Q: The target is a SigE family RNA polymerase sigma factor from Actinomycetota.

Target sequence: MRIRDRDSEFKDFYRHEAPRLRRLAVMLTGDSERASDLAQDTLIKMYTGWNRIRNDDPAPYARRVLVNLCRSAYRRRMLELRKAPAPPTDVVDKEGRVEEALRVAAALSALSTIQRAVVLLRFYEDMTQPEIAQVLDRPLNTVKSDLRRALEKLRPMLDDDIRESR

Starting antibody Fv, numbered sequentially along each chain: VH: QVQLVQSGAEVKKPGASVKVSCKASGYIFTFANMHWVRQAPGQGLEWMGYIYALDGETEYNQKFKDRVTMTRDTSTSTVYMELSSLRSEDTAVYYCARAKGPSPYIGYWGQGTLVTVSS VL: DVVMTQSPLSLPVTLGQPASISCRSSQSFGEYSAKSFLHWFQQRPGQSPRRLIYKLSKRASGVPDRFSGSGSGTDFTLKISRVEAEDVGVYYCSQALELPLTFGGGTKVEIK

The two are predicted to dock like this:
């Protein structure tokens, strides 16, 4: 009974959170193949620690695990690029709705991994700055500074309401 | 901080169309879904669908699929809901509502727009 | 579609007394799903709905601690420990587990 309840609860979490974690990983890394691997690694860690994690709020904890894995993978990838040839650049320009997505994606790729995480948790995941500080295990004033610097880099693409909030 | 400001009340005849606007502020417009929910007089809440502001993809309640169109204008941070072939039972207050985060659940509501359909 | 059924439809309450609103879903929620996708809205007379309780039991910003939510499986409850005059209105449960999003039929709370 108890073992069946644990596995059922995790399946329920997986069903709803796996696609969200994958999408967040794509936005953090810009690479759908690596994002799938990172989301899977996150879910394995969630499963392994489920009995401990389930008592708190598991969705924010999963974001913390994912961001940490993305930071580690980003650092390894940068070292690989120094040893290997520069990555290819493919540009496909289509009219309409893709333009806004490509502009946002390009702006996010210019941010550090921690700056991307803070922006995405704040505006994509709709977390408060204190919540982000808890999720990332990062001082609140540091999160505020990260967000400010990230928004300065994104400034040309933000509407006036967001640019004026500090 | 999040504000959703809707267009004013409308009176329409059966068979006409109505287009309600919802201007958003206080968040990155392209990061969230915008839902539409209606409430007939003295009745409960009925979900009509949503639009994802980033790419304009929509999900409609099957009940309205053939009559509803949702669009957005990212340059003005505005979402539109158009309902065609209006009937008297479409008389309702129409709300735009923003999902909290990428999830389909609703967090912030506009002030509502009364649409009256009378013959 | 997930059908949400509320009872009672009308709830006259004496000021200062407790109130309890039941919501039943046509599908069983897993424990994570209830804590993620079961919500309550309050609609005061003449106003838009506002989020009251979200994720089963979390109070939205500005909601007094006299409001609490609980439940599991198919059965969910909103409680008001001591009803005040400002609590008059219609209360809706809601599921965001799957589309279409659905709401309970509402419970009108009135002071008697």
């Amino acid at each position: 009974m108890r073992i069946r309840d644990r596995d059922s609860e995790f399946k329920d979490f997986y069903r709803h959170e796996a696609p969200r974690l994958r999408r967040l990983a794509v936005m953090l890394t810009g690479d759908s193949e690596r994002a799938s691997d990172l989301a899977q690694d996150t879910l394995i860690k969630m499963y392994t620690g489920w009995n401990r994690i389930r008592n708190d709020d598991p969705a924010p904890y999963a974001r913390r695990v994912l961001v940490n894995l993305c930071r580690s993978a980003y650092r390894r990838r940068m070292l690989e690029l120094r040893k290997a040839p520069a990555p290819p650049t493919d540009v496909v320009d289509k009219e309409g709705r893709v333009e806004e997505a490509l502009r946002v994606a390009a702006a996010l790729s210019a941010l550090s991994t921690i700056q991307r995480a803070v922006v995405l948790l704040r505006f994509y995941e709709d977390m408060t700055q204190p919540e982000i500080a808890q999720v990332l295990d990062r001082p609140l004033n540091t999160v505020k500074s990260d967000l400010r610097r990230a928004l300065e880099k994104l400034r040309p693409m933000l509407d006036d309401d967001i640019r004026e909030s500090r | 901080q999040v504000q959703l400001v809707q267009s004013g009340a409308e009176v329409k005849k059966p068979g006409a169309s109505v287009k309600v606007s919802c201007k958003a502020s206080g968040y990155i417009f392209t990061f969230a879904n915008m839902h539409w929910v209606r409430q007939a007089p003295g009745q409960g809440l009925e979900w009509m669908g949503y639009i994802y502001a980033l790419d304009g993809e929509t999900e409609y309640n099957q009940k309205f699929k053939d009559r509803v169109t949702m669009t957005r204008d990212t340059s003005t941070s505005t979402v539109y809901m158009e309902l065609s072939s209006l009937r008297s039972e479409d008389t309702a207050v129409y709300y735009c509502a923003r999902a909290k985060g990428p999830s389909p659940y609703i967090g912030y509501w506009g002030q509502g727009t009364l649409v009256t359909v009378s013959s | 579609d997930v059908v949400m059924t509320q009872s009672p439809l009308s709830l006259p309450v004496t000021l200062g007394q407790p109130a309890s609103i039941s919501c039943r879903s046509s599908q069983s929620f897993g424990e994570y799903s209830a804590k993620s996708f079961l919500h309550w809205f309050q609609q005061r007379p003449g106003q838009s709905p506002r989020r009251l309780i979200y994720k089963l039991s979390k109070r939205a910003s500005g909601v007094p601690d006299r409001f609490s939510g609980s439940g599991s499986g198919t059965d969910f409850t909103l409680k008001i420990s001591r009803v005040e005059a400002e609590d008059v209105g219609v209360y809706y449960c809601s599921q965001a587990l799957e589309l279409p999003l659905t709401f309970g039929g509402g419970t009108k709370v009135e002071i008697k």

A: All structures and outcomes here are a structural model's predictions, plausible but unmeasured.

Q: Would heavy-chain Phe31→Leu, in CDR-H1, loosen the binder's grip?

A: Yes, its predicted grip loosens. Phe31 nestles among the target's Met27, Val104, Leu120, Phe123 and Tyr124, and the variant has no reliable pose. Leucine probably fills this hydrophobic patch less well. The starting sequence remains the working design.

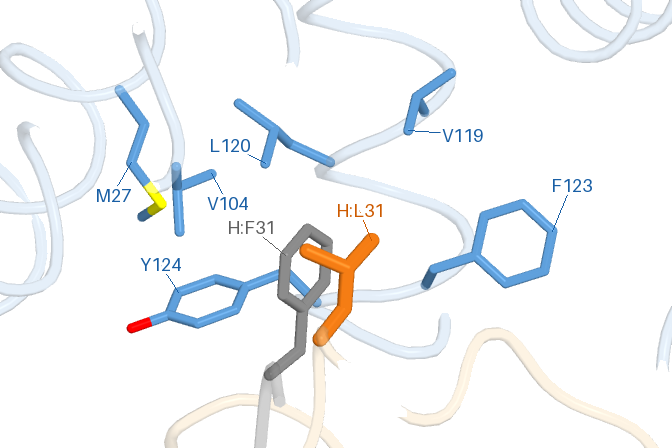
Heavy-chain Phe31→Leu near target Met27, Val104, Leu120, Phe123 and Tyr124, with the old side chain gray, the new orange and target residues blue. In every panel, a dashed line is a polar contact in that particular model; the description keeps to bonds found in a majority of the models.

Q: Does light-chain Lys35→Glu, in CDR-L1, strengthen or weaken the complex?

A: It is predicted to weaken it. Lys35 only grazes target Arg54, and although glutamate might seem a better partner for arginine, no dependable pose emerges. The contacts don't explain why.

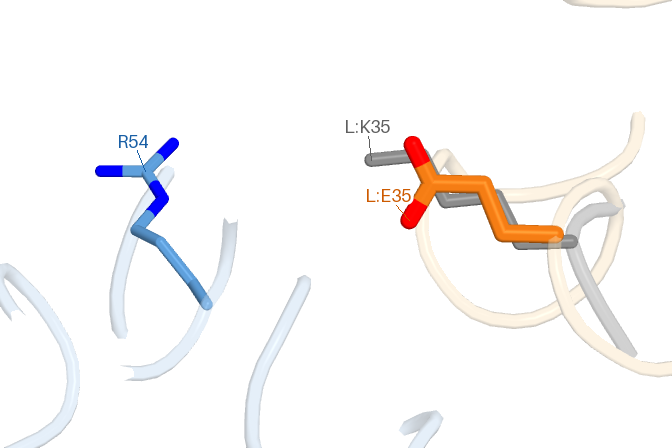
Light-chain Lys35→Glu with target Arg54.

Q: Does light-chain Tyr32→Ser, in CDR-L1, improve affinity?

A: No, predicted affinity is steady. Tyr32 lies against target Asp12, Phe13 and Pro58 and hydrogen-bonds to Glu17. Serine instead touches target Arg54 and makes a backbone hydrogen bond to Glu9, perhaps compensating for the lost ring. Tyrosine stays.

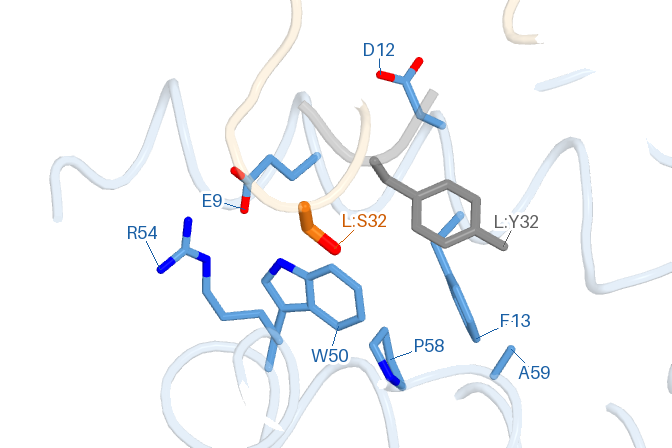
Light-chain Tyr32→Ser among target Glu9, Asp12, Phe13, Arg54 and Pro58.

Q: Good or bad for binding: heavy-chain Gly101→Ala in CDR-H3 with light-chain Lys35→Gly?

A: Bad, by prediction. Gly101 brushes target Tyr124, Glu125 and Asp126, and Lys35 brushes Arg54. The variant finds no convincing placement. Adding or removing a glycine can alter a loop's shape, but neither substitution can be singled out.

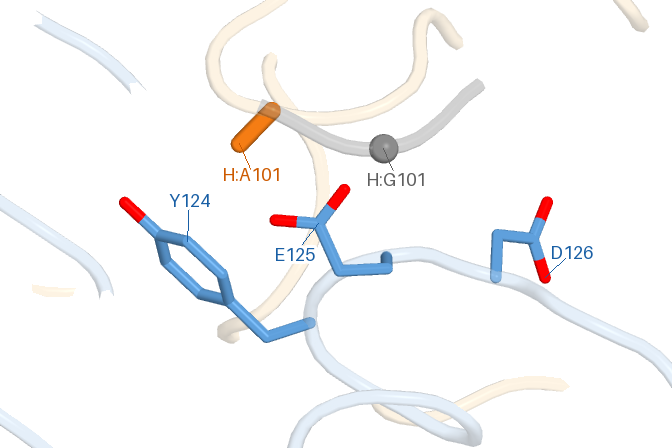
Heavy-chain Gly101→Ala, laid onto the earlier pose, beside target Tyr124, Glu125 and Asp126.

Q: With light-chain Leu97→Ala and Glu98→Tyr, in CDR-L3, would binding suffer?

A: No, modelled binding improves. Leu97 rests on target His16, while Glu98 has no steady partner. Afterwards Tyr98 takes over that packing, and Ala97 lightly touches target His16 and Asp90 through Val92. Heavy-chain Tyr50 also gains a hydrogen bond to the target's Val92 backbone. An aromatic ring may suit the histidine, though the pair shares the credit. This becomes the working design.

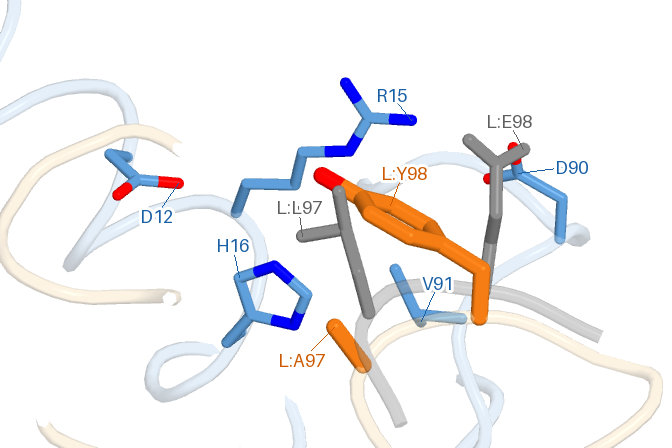
Light-chain Leu97→Ala and Glu98→Tyr near target Arg15, His16, Asp90 and Val91.

Q: State how heavy-chain Tyr108→Arg in CDR-H3, with light-chain Lys58→Asn in CDR-L2, alters the interaction.

A: The predicted interaction is greatly diminished, with no trustworthy pose. Tyr108 skims target Asp126, and Lys58 forms a salt bridge with target Asp57. Neutral asparagine cannot keep that bridge, which may matter, but either substitution could be responsible.

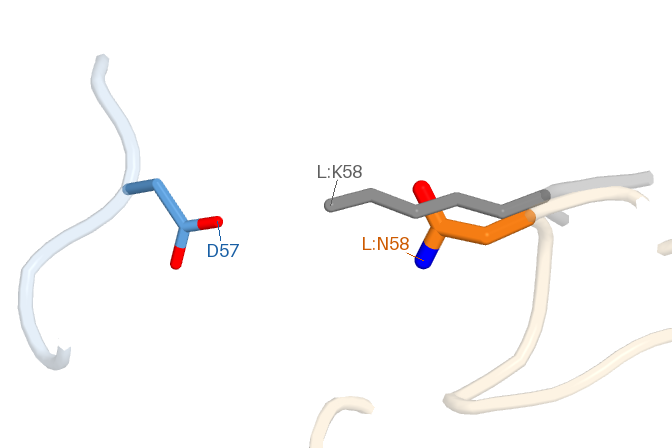
Light-chain Lys58→Asn, laid onto the earlier pose, with target Asp57.

Q: Would the light-chain Gly30→Ala variant, in CDR-L1, lose grip?

A: Yes, its computed grip loosens sharply. Gly30 only just reaches target Asp12, and the alanine variant has no settled pose. A methyl group offers that carboxylate no hydrogen bond, but so faint a contact hardly explains the size of the loss.

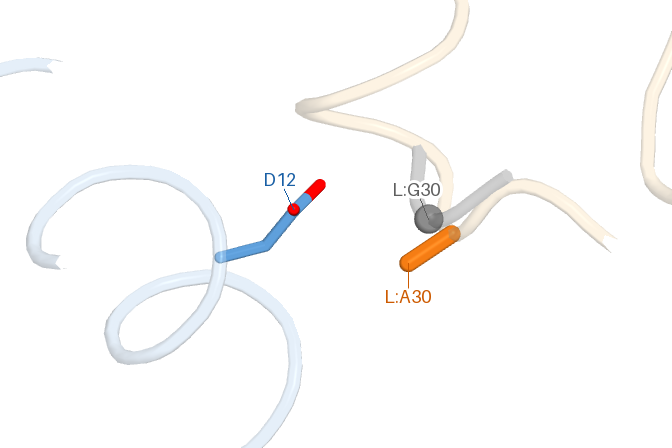
Light-chain Gly30→Ala, laid onto the earlier pose, with target Asp12.

Q: Does light-chain Leu99→Trp, in CDR-L3, strengthen or weaken the complex?

A: Neither, in the model. Leu99 lies against target Val91 and Val92 and shares a backbone hydrogen bond with Asp90. Tryptophan keeps no steady contact and the pose shifts, but light-chain Tyr98 gains a hydrogen bond to target Arg15 and heavy-chain Phe31 regains Met27. Gains seem to offset losses, and leucine stays.

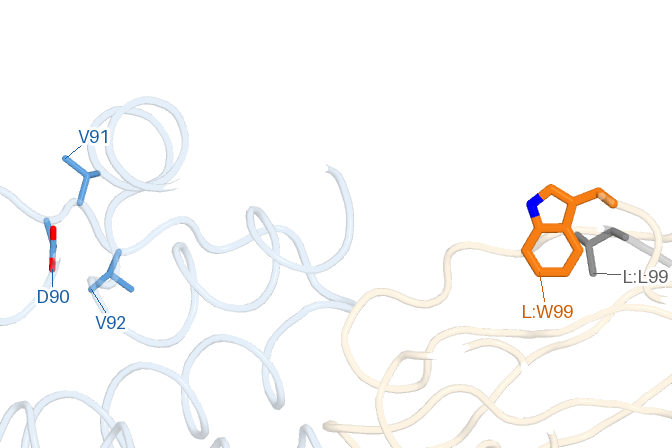
Light-chain Leu99→Trp near target Asp90, Val91 and Val92.

Q: Does light-chain Tyr32→Arg improve affinity?

A: No, predicted affinity drops steeply. Tyrosine's contacts with target Asp12, Phe13, Glu17 and Pro58 give way to an uncertain pose. Since serine was tolerated in the starting design, losing the ring seems an insufficient reason. A long, positive side chain may fit poorly near target Phe13 and Arg54.

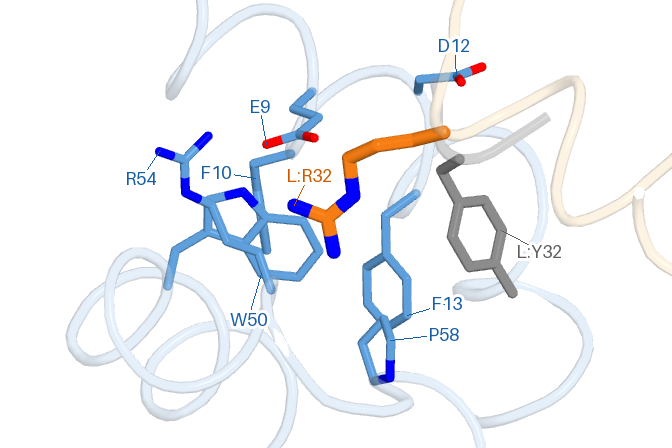
Light-chain Tyr32→Arg, laid onto the earlier pose, among target Asp12, Phe13, Trp50, Arg54 and Pro58.

Q: Good or bad for binding: heavy-chain Phe31→Arg with Ser103→Val in CDR-H3?

A: Neither, as predicted, but the binder docks differently. Position 31 leaves the hydrophobic patch and makes a backbone hydrogen bond to target Asn68. Position 103 trades glancing contacts with target Arg20 and Asp93 for others with Asp56 and Arg64. The tie therefore doesn't show that the patch accepts arginine, and neither substitution is kept.

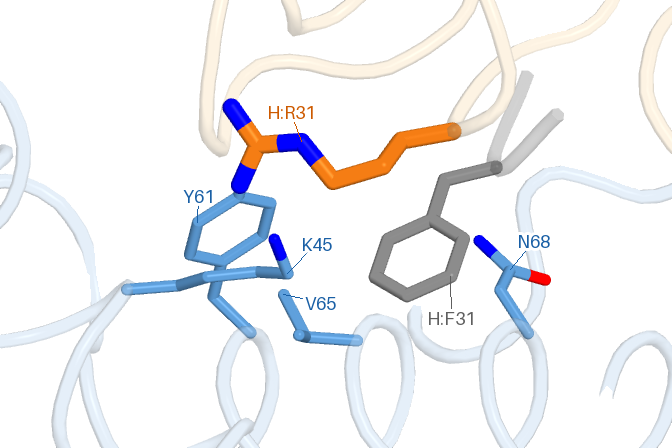
Heavy-chain Phe31→Arg, with the old binder laid onto the new pose, near target Tyr61, Val65 and Asn68.

Q: With heavy-chain Tyr108→Leu, would binding suffer?

A: Yes, it is expected to suffer. Tyrosine's faint contact with target Asp126 disappears, and that aspartate's salt bridge passes from heavy-chain Arg98 to Lys100. Heavy-chain Tyr50 loses its bond to target Val92, though Tyr52 gains one to Tyr124. The ring may support CDR-H3's shape more than it binds directly.

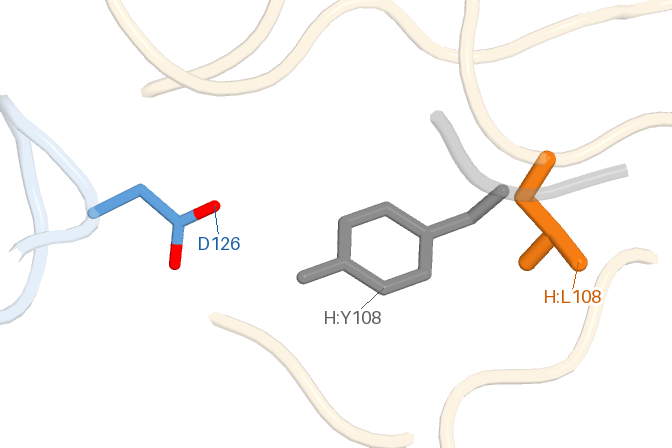
Heavy-chain Tyr108→Leu with target Asp126.

Q: State how heavy-chain Phe31→Leu alters the interaction in the current working design.

A: The modelled interaction is diminished. Leucine keeps target Val104, Phe123 and Tyr124 but loses Leu120, suggesting that it cannot reach as far into the patch. A new salt bridge from heavy-chain Lys100 to target Asp126 does not make up the difference.

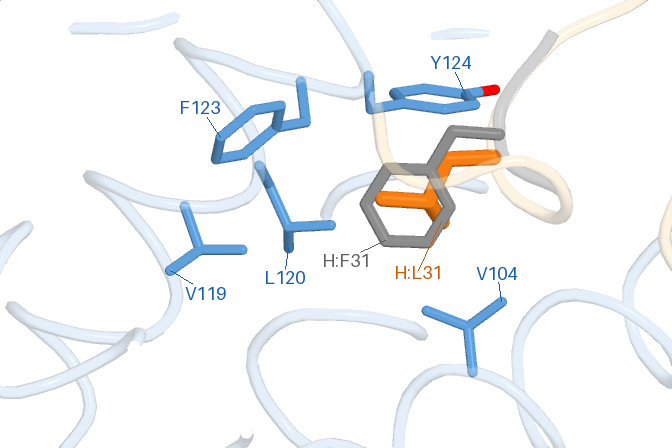
Heavy-chain Phe31→Leu among target Val104, Leu120, Phe123 and Tyr124.

Q: Would the light-chain Gly30→Asn variant lose grip?

A: No, its predicted grip tightens. Where glycine scarcely met target Asp12, asparagine hydrogen-bonds to it and leans on Glu9. The pose shifts, and heavy-chain Asp55 gains a salt bridge to target Arg23 while Tyr50 loses its bond to Val92. Given alanine's result, the benefit probably comes from the amide's hydrogen bonding rather than added bulk. This becomes the working design.

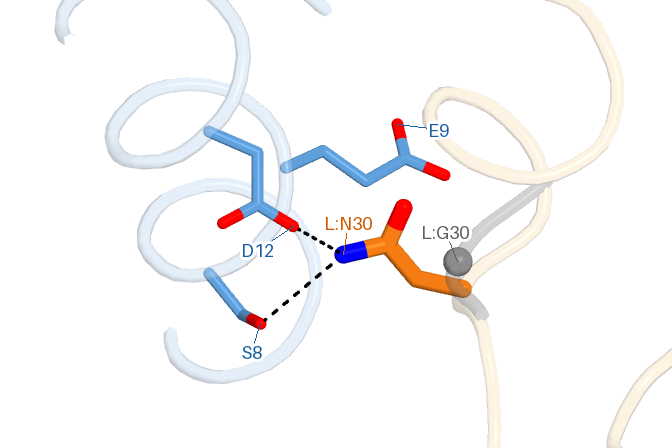
Light-chain Gly30→Asn, with the old binder laid onto the new pose, near target Ser8, Glu9 and Asp12.

Q: Does light-chain Ala96→Val, in CDR-L3, strengthen or weaken the complex?

A: It is predicted to do neither. Both residues merely graze target His16, so the extra bulk apparently finds nothing to fill. Alanine stays.

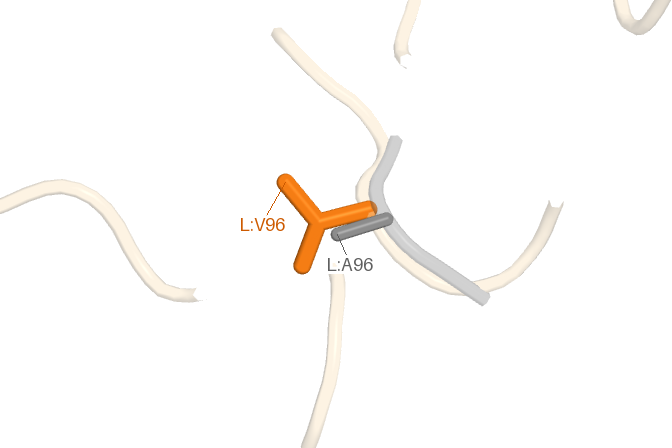
Light-chain Ala96→Val, with no target residue close enough to be drawn.

Q: Does light-chain Tyr32→Arg improve affinity with Asn30 in place?

A: No, computed affinity again falls sharply, leaving no credible pose. Tyr32 now sits against target Glu9, Asp12, Phe13, Trp50 and Pro58. Despite the nearby acids, this partly aromatic site seems inhospitable to arginine.

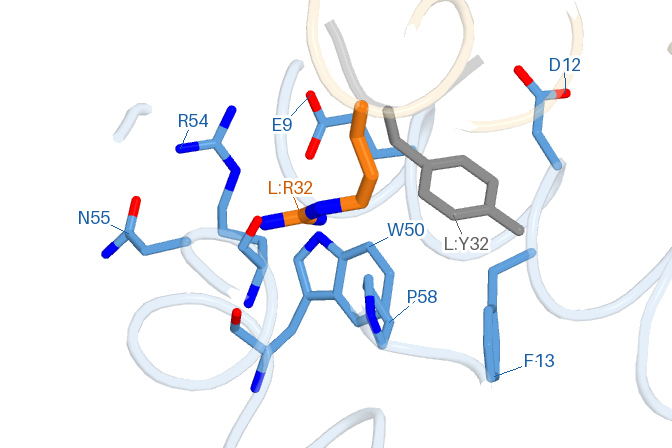
Light-chain Tyr32→Arg, laid onto the earlier pose, among target Glu9, Asp12, Phe13, Trp50 and Pro58.

Q: Good or bad for binding: heavy-chain Pro102→Ser, in CDR-H3?

A: Good, by prediction. Proline makes a backbone hydrogen bond to target Arg20. Serine keeps it, packs against that arginine and adds hydrogen bonds to target Arg63 and Glu125. A hydroxyl can both donate and accept, which likely suits these oppositely charged neighbours. This becomes the working design.

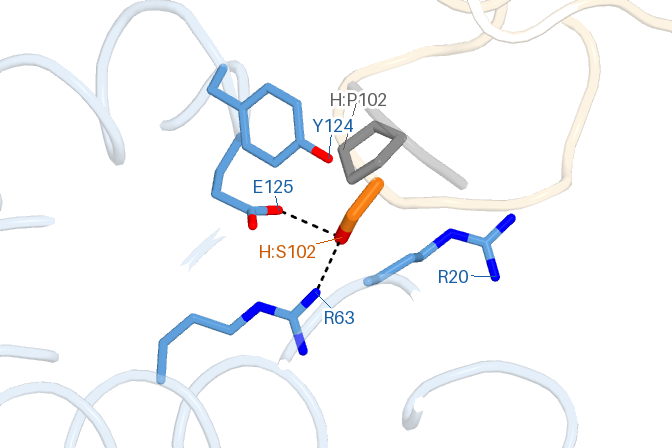
Heavy-chain Pro102→Ser near target Arg20, Arg63 and Glu125.

Q: With heavy-chain Thr30→Val, in CDR-H1, would binding suffer?

A: No, it is expected to hold steady. Threonine has no lasting contact, whereas valine touches target Glu100. Heavy-chain Lys100 gains a salt bridge to target Asp126, but Ser102 loses its bond to Arg63, perhaps cancelling the benefit. Threonine stays.

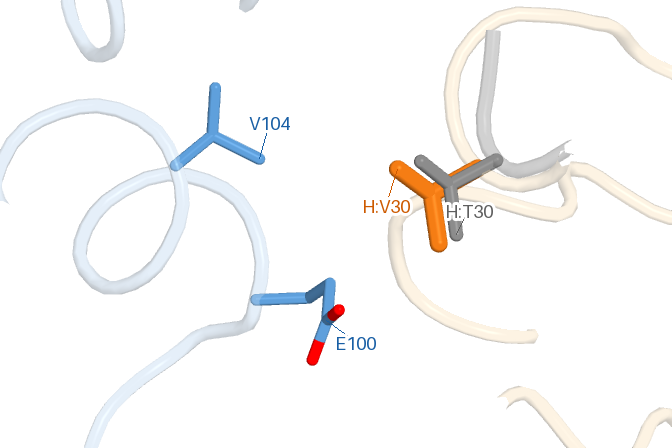
Heavy-chain Thr30→Val near target Glu100 and Val104.

Q: Which design is best overall?

A: The one carrying heavy-chain Pro102→Ser and light-chain Gly30→Asn, Leu97→Ala and Glu98→Tyr. It is predicted to bind far better than the starting design, with moderate confidence in its interface.

Final sequence: VH: QVQLVQSGAEVKKPGASVKVSCKASGYIFTFANMHWVRQAPGQGLEWMGYIYALDGETEYNQKFKDRVTMTRDTSTSTVYMELSSLRSEDTAVYYCARAKGSSPYIGYWGQGTLVTVSS VL: DVVMTQSPLSLPVTLGQPASISCRSSQSFNEYSAKSFLHWFQQRPGQSPRRLIYKLSKRASGVPDRFSGSGSGTDFTLKISRVEAEDVGVYYCSQAAYLPLTFGGGTKVEIK

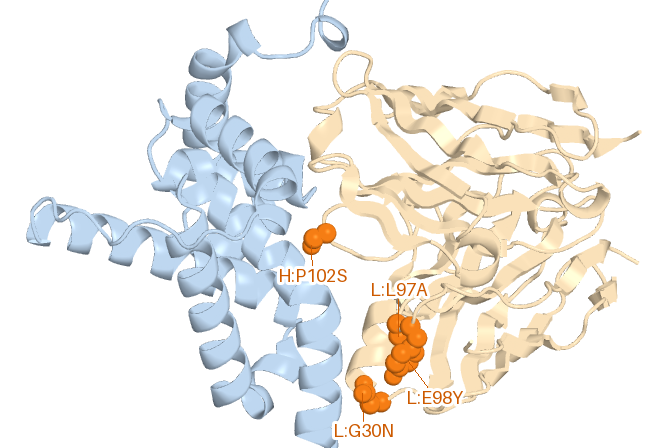
The final complex, with the target pale blue, the binder pale orange and side chains that differ from the start as orange spheres.

Q: What does this target want from a binder?

A: The predictions favor an aromatic ring at heavy-chain 31, against target Val104, Leu120, Phe123 and Tyr124. They favor small hydrogen-bonding side chains at charged sites: heavy-chain Ser102 by target Arg20, Arg63 and Glu125, and light-chain Asn30 by Ser8, Glu9 and Asp12. Light-chain Ala97 and Tyr98 are favored as a pair beside target Arg15 and His16, and Tyr32 covers target Phe13, Trp50 and Pro58, although serine was tolerated earlier.

Modelled salt bridges join heavy-chain Asp55 and Glu57 to target Arg23, light-chain Glu31 to Arg54, and light-chain Lys58 to Asp57, though none was tested alone.

The predictions disfavor leucine at heavy-chain 31 or 108 and, on the light chain, alanine at 30, arginine at 32 and glutamate at 35. Even positions that scarcely meet the target can be costly to change.